The target is a putative endonuclease from Thermodesulfobacteriota, possibly just one domain of it.

Target sequence: MKNWQVYLLKCSDNSLYCGVTKDLDNRLSNHNNGTASKYTRSRLPVNIVAVKNDLTKKEAFKLEYQIKKLPAEKKISALKRGNPERGNPKK

Starting nanobody binder, numbered sequentially: EVQLVESGGGVVQPGGSLRLSCAASGFAFSDSIMYWYRQAAGIERELIAAILRSGFIMYVDSVKGRFTISRDNSENTMYLQMNSLRAEDTGLYYCARYDPNSKDPFYTLEERLSWGQGTLVTVSS

Predicted starting complex, target first:
């Protein structure tokens, strides 16, 4: 139930990729194998920058959507603060 | 206590080879992601190679085809075989360990890395 992760990867061009997964190790392998995303396939190698754990599927996809819209310099802090179930930044 | 000790650095001519070792203790060796980083003078540390828990191996383009990462779980040691060395490979080489089994609800990679002290590689004619 709360086994989803939202993660940020640093790509070879220093850009940040945001994704969701239930198995980060497998997903990172798929990215570097060129079988996960067209974005990262052209920007290999990629490696972990930050991870948010213990999310439901709904929370993870919502957070991913929000982070993808942000400028790169705000993505890590937004990932840290964005806890849709418990973290309410409006409070 | 996590300990990582690099060895095998030295002075070598261009085109030469070196084999670096990273002796590890204090953690489940095969259950970690292990990295090689390097740092040239005045530059930030840069990732050069990794071996994932699954055994998947990645390299940056500048070393691909010349460097080979490997792991010996019976000796708790990671290796970096460096062939066809170039002047631009000169630097301090670090092994690092990342434990992806963190229970923190949020972490950055930098906060979760353990580092060795480094071993110096000098490529000069």
């Amino acid at each position: 139930m709360k086994n989803w992760q939202v993660y940020l990867l640093k790509c070879s061009d220093n850009s940040l990729y945001c994704g969701v997964t239930k198995d980060l190790d497998n997903r990172l392998s798929n990215h570097n194998n060129g079988t996960a995303s067209k974005y990262t396939r052209s920007r290999l190698p990629v490696n972990i920058v930050a991870v948010k754990n213990d999310l439901t599927k709904k929370e993870a996809f919502k957070l991913e959507y929000q982070i993808k819209k942000l400028p790169a310099e705000k993505k890590i802090s937004a990932l840290k603060r964005g806890n849709p179930e418990r973290g309410n930044p409006k409070k | 206590e996590v300990q990582l000790v690099e060895s095998g650095g030295g002075v070598v001519q261009p085109g030469g080879s070196l084999r670096l070792s990273c002796a590890a203790s204090g953690f489940a060796f095969s259950d970690s992601i292990m990295y090689w980083y390097r740092q040239a003078a005045g530059i930030e540390r840069e990732l050069i190679a990794a071996i994932l828990r699954s055994g998947f191996i990645m390299y940056v383009d500048s070393v691909k085809g010349r460097f080979t990462i490997s792991r010996d779980n019976s000796e708790n040691t990671m290796y970096l075989q460096m062939n066809s060395l170039r002047a631009e490979d000169t630097g301090l080489y670090y092994c690092a360990r990342y434990d992806p089994n963190s229970k923190d609800p949020f972490y950055t990679l930098e906060e979760r890395l353990s580092w060795g002290q480094g071993t110096l590689v000098t490529v000069s004619s």

Every structure and outcome here was computed, and none was measured.

The first mutant changed binder L to D at position 52, F to R at 56 and T to S at 108. The calculation strongly disfavored it. In the binder's CDR2 loop, L52 had rested on target helix residues L28 and S29, and F56 on S29, N32 and N33, while T108 in CDR3 made little contact. With two hydrophobic side chains now charged, no reliable binding arrangement emerged. The starting design remained the running best.

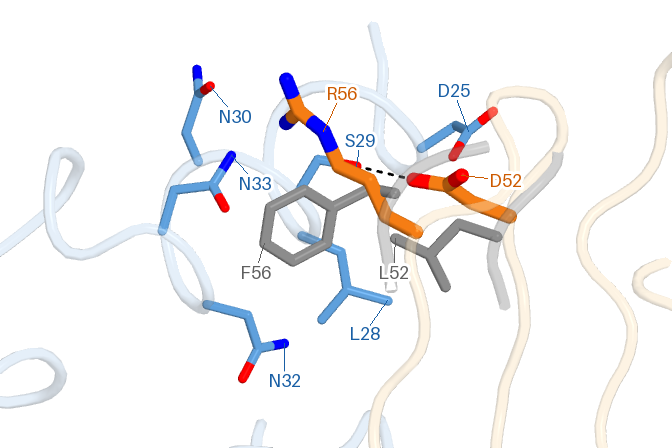
Binder L to D at 52 and F to R at 56 near target L28, S29, N32 and N33, with old side chains gray, new ones orange and target residues blue. These views use one predicted model apiece and draw its polar contacts as dashes; only those that persist from model to model count as bonds in the text.

F to R at position 56 was then tried alone and was predicted to be very harmful. Again the binder could not be placed with confidence, so this edit sufficed for a large loss. A long, charged side chain may have been a poor fit against the target helix.

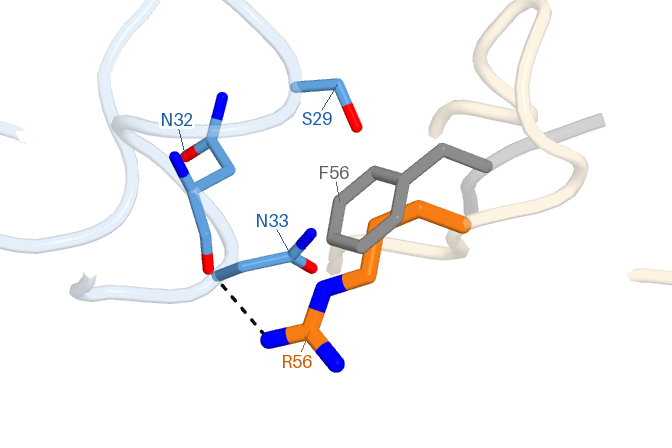
Binder F to R at 56 beside target S29, N32 and N33.

Combining Y to L at position 35, S to F at 54 and L to I at 109 was disfavored. Binder Y35 had packed against target N47 and hydrogen-bonded to it, whereas leucine only grazed it. Binder position 54 stayed peripheral and I109 kept the backbone bond to target V49, making the lost tyrosine the likeliest cause.

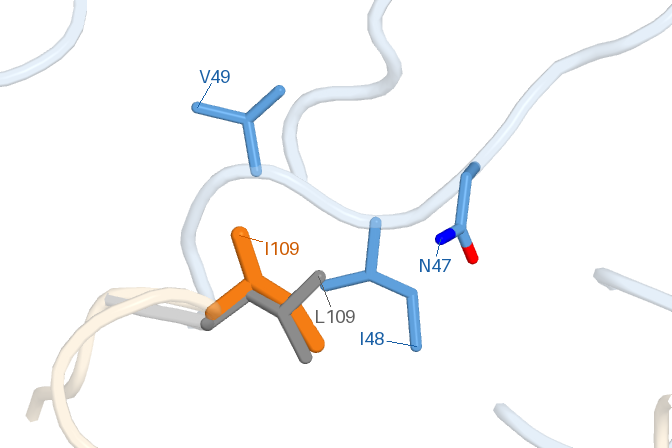
Binder L to I at 109 beside target N47, I48 and V49.

Next came F to Y at position 56, F to I at 106 and L to Y at 109, together strongly disfavored. Binder F106 had lain against target A50, K52, L79 and K80, and binder L109 against target I48. Reshaping these contacts may have spoiled the fit, but the complex was too uncertain to interpret.

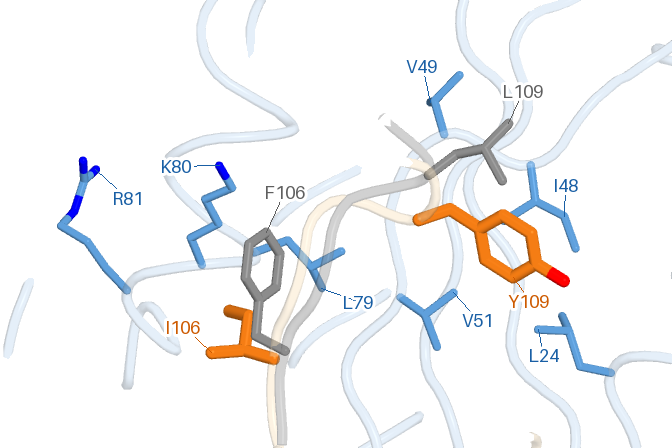
Binder F to I at 106 and L to Y at 109 near target I48, V49, L79 and K80.

P to K at position 105 was predicted to be helpful. Lysine kept proline's backbone hydrogen bond with target N53, packed against target K52 and added bonds to the backbone of N53 and D54. Elsewhere, binder S54 gained a hydrogen bond to target S29. Either the added contacts or release from proline's rigid geometry could explain the gain. This mutant became the running best.

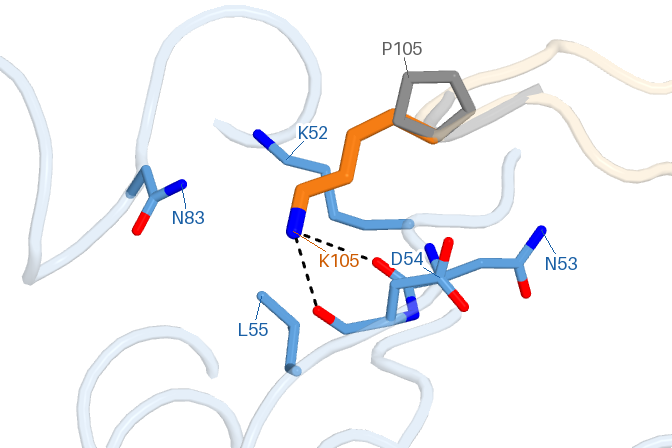
Binder P to K at 105 beside target K52, N53 and D54.

Adding F to L at position 29, K to R at 103 and D to E at 104 was favored by the calculation. The contacts did not explain why: binder position 29 had no lasting contact, R103 only brushed target N53 and D54, and E104 kept the existing backbone bond to target N53. All three edits were carried forward.

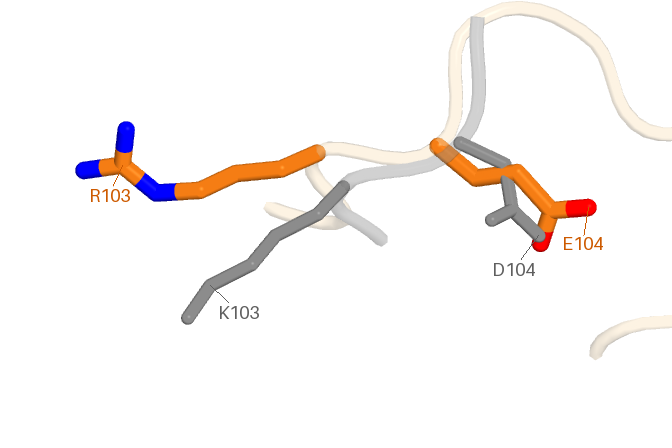
Binder K to R at 103 and D to E at 104, with no target residue close enough to draw.

A mutant with Y to N at position 35, F to P at 56 and M to E at 58 was predicted to be very harmful. In the running best, binder Y35 and M58 both met target N47, with M58 also covering target P45. No dependable complex formed after the edits, perhaps because this packing was lost or proline distorted CDR2.

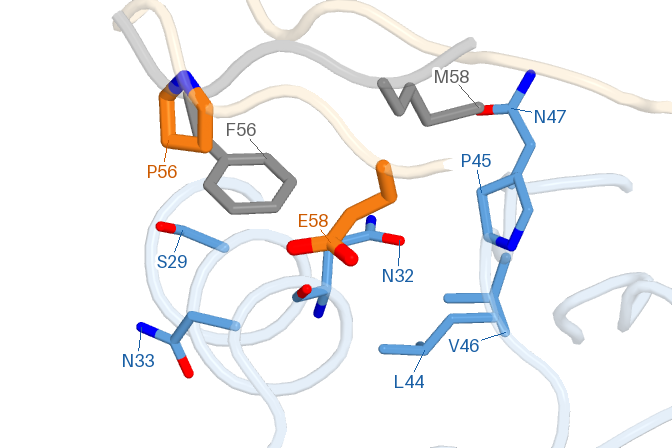
Binder F to P at 56 and M to E at 58 near target N32, N33, P45 and N47.

Changing Y to F at position 98, K to S at 105 and Y to F at 107 was predicted to be harmless, with no clear gain. The binder's two rings still lay against target I48 and V51, respectively, suggesting that their hydroxyls were dispensable. Serine lost lysine's extra contacts but kept the backbone bond with target N53, so the earlier gain may have owed more to removing proline. These edits were not kept.

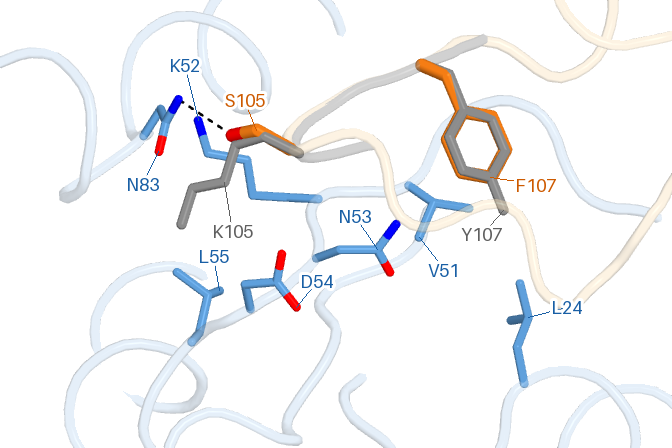
Binder K to S at 105 and Y to F at 107 near target V51, K52 and N53.

K to S at position 105 returned with F to S at 106 and T to Y at 108, and the calculation strongly disfavored the set. Binder S106 lost the ring's packing against target A50, L79 and K80. Although binder Y108 reached target I76 and K80, binder Y98 and Y107 no longer packed against target I48 and V51. Losing a hydrophobic anchor may have let the loop shift.

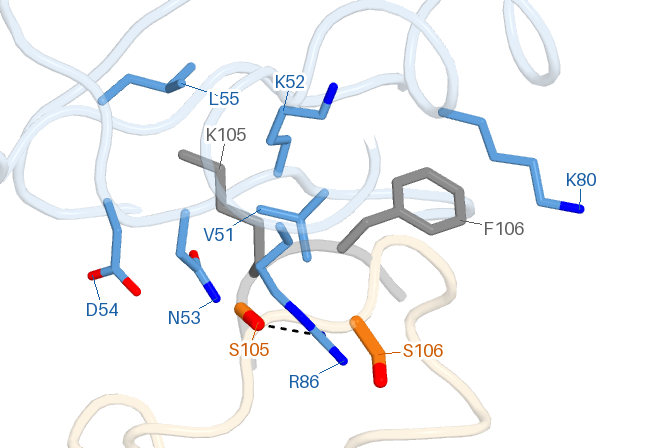
Binder K to S at 105 and F to S at 106 near target V51, K52, N53 and K80.

Y to N at position 35, R to Y at 53 and M to I at 58 were jointly predicted to be very harmful. Binder N35 made no lasting contact, while I58 still touched target P45 but no longer packed against N47. Binder Y53 stayed against target D25 but could not form arginine's salt bridge. Any of these losses may have contributed.

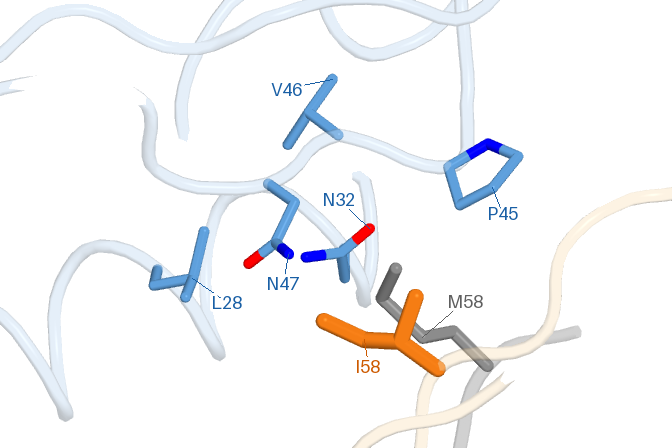
Binder M to I at 58 beside target N32, P45 and N47.

Pairing Y to L at position 35 with F to Y at 106 was strongly disfavored. The binder's new ring at 106 kept the same neighbors, whereas L35 scarcely reached target N47. This again implicated position 35, although a hydroxyl near hydrophobic target residues may also have carried a cost.

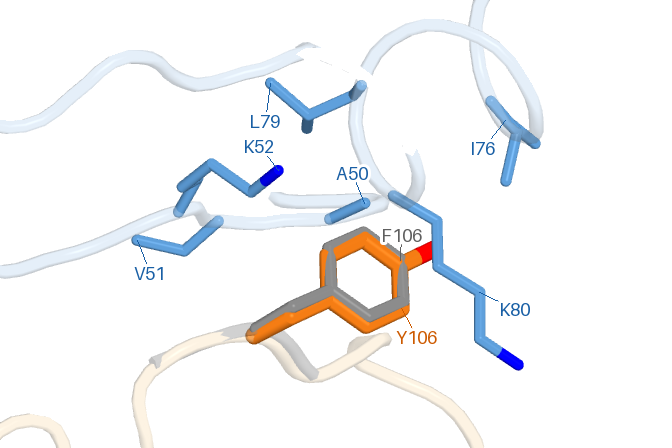
Binder F to Y at 106 beside target A50, L79 and K80.

The next mutant carried L to T at position 52, K to W at 105 and Y to E at 107. It was predicted to be very harmful, and its placement was unreliable. Binder Y107 had covered target V51, as phenylalanine also could, and a carboxylate probably suited that nonpolar surface poorly. The other edits may have shared the blame.

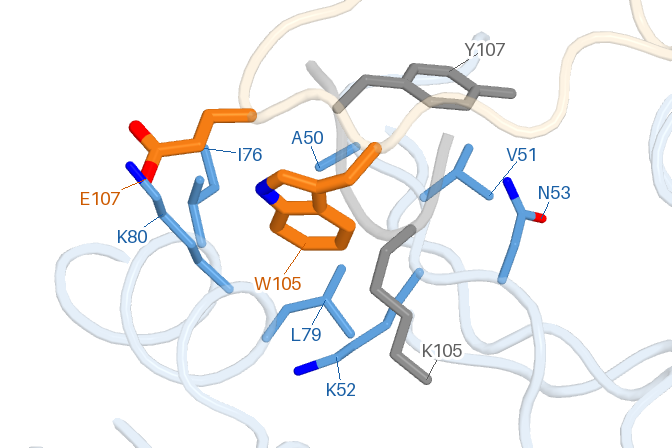
Binder K to W at 105 and Y to E at 107, overlaid on the earlier design's pose, near target V51, K52 and N53.

With Y to N at position 35 and F to H at 106, the design was heavily disfavored. No trustworthy arrangement was found. Asparagine was probably too short to replace tyrosine against target N47, and histidine may have been too polar for target A50 and L79.

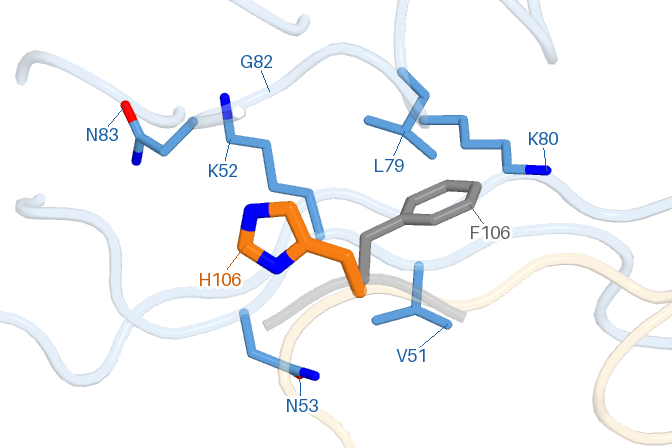
Binder F to H at 106 near target K52, L79 and K80.

Y to N at position 35 with F to R at 106 was likewise predicted to be very harmful. The complex was again uncertain. Arginine put a charge where a nonpolar ring had been, but its effect could not be separated from that of the other edit.

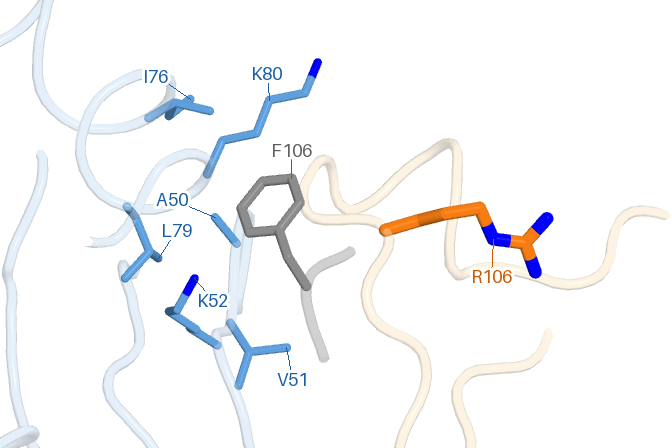
Binder F to R at 106 near target A50, L79 and K80.

Another mutant combined A to T at position 28, S to D at 54 and F to G at 56, and the calculation disfavored it. Binder position 28 had no lasting contact, and binder D54 hydrogen-bonded to target S29. Glycine gave up the packing against target N32 and N33 and may also have loosened the loop.

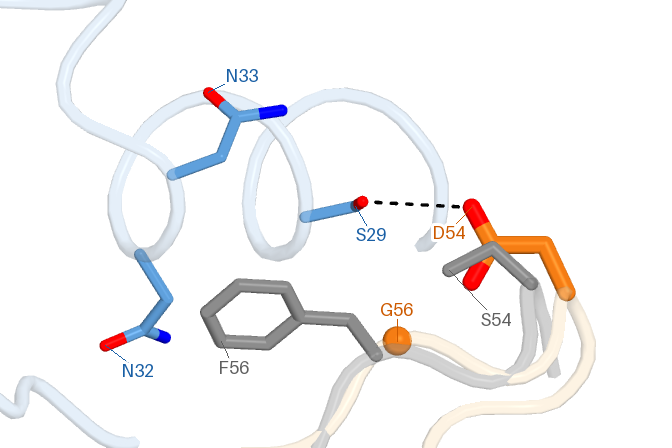
Binder S to D at 54 and F to G at 56 beside target S29, N32 and N33.

F to V at position 56 with T to I at 108 was predicted to be helpful. Valine only skimmed target S29, N32 and N33, and isoleucine touched target V49, A50 and I76 as lightly as threonine had. The contacts left the gain unexplained, but a ring at binder position 56 was evidently not required. This mutant became the running best.

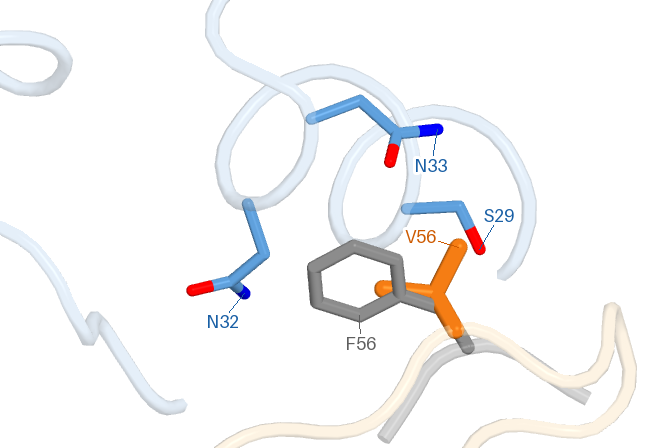
Binder F to V at 56 beside target S29, N32 and N33.

On that background, Y to L at position 98 with L to Y at 109 was strongly disfavored. Binder Y109 kept leucine's contacts and added a hydrogen bond to target N47, but binder L98 lost hold of target I48. Binder P100 and S102 also lost contacts with target D25 and N53, suggesting a wider disturbance of CDR3 that outweighed the new bond.

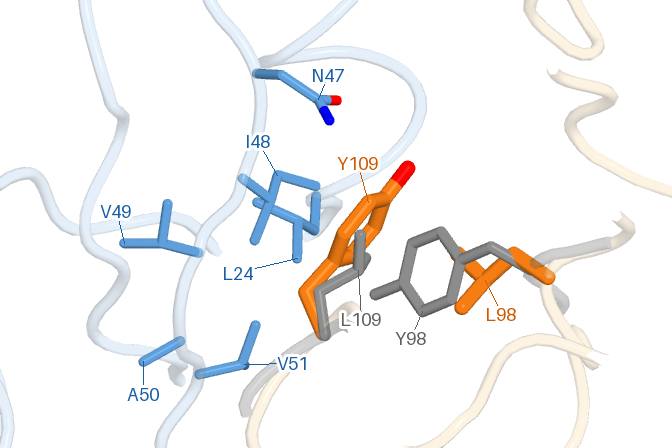
Binder Y to L at 98 and L to Y at 109 near target N47, I48 and V49.

The best design overall was strongly favored over the start. It carried F to L at position 29, F to V at 56, K to R at 103, D to E at 104, P to K at 105 and T to I at 108.

Final sequence: EVQLVESGGGVVQPGGSLRLSCAASGFALSDSIMYWYRQAAGIERELIAAILRSGVIMYVDSVKGRFTISRDNSENTMYLQMNSLRAEDTGLYYCARYDPNSREKFYILEERLSWGQGTLVTVSS

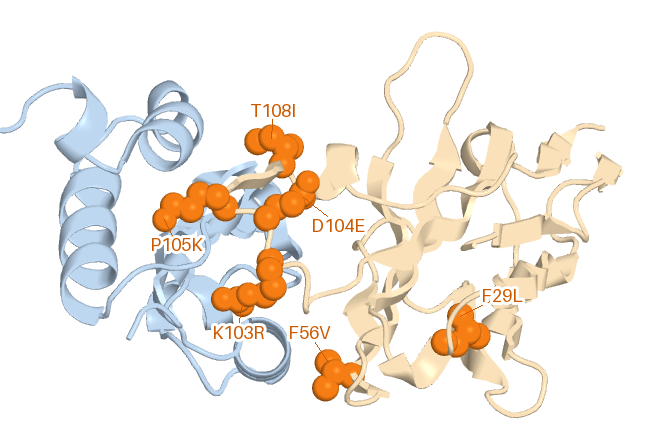
The final complex, with the target pale blue, the binder pale orange and side chains that differ from the start as orange spheres.

The predictions favored a binder whose CDR3 paired backbone to backbone with the target, through binder positions 105, 107 and 109 and target N53, V51 and V49. Around this pairing they favored hydrophobic packing: binder F106 against target A50, L79 and K80, binder L109 against target I48 and V49, and Y or F at binder positions 98 and 107. Lysine was preferred to proline at 105, where serine also appeared acceptable.

Elsewhere, the favored design placed binder Y35, L47 and M58 around target N47, and binder L52 against the target helix. Binder R53 and R103 formed salt bridges with target D25 and D54, and valine was accepted at binder position 56. The clearest thing to avoid was arginine at 56. Every mutant replacing binder Y35, L52, M58, F106 or L109 was also disfavored, though none of those edits was tested alone.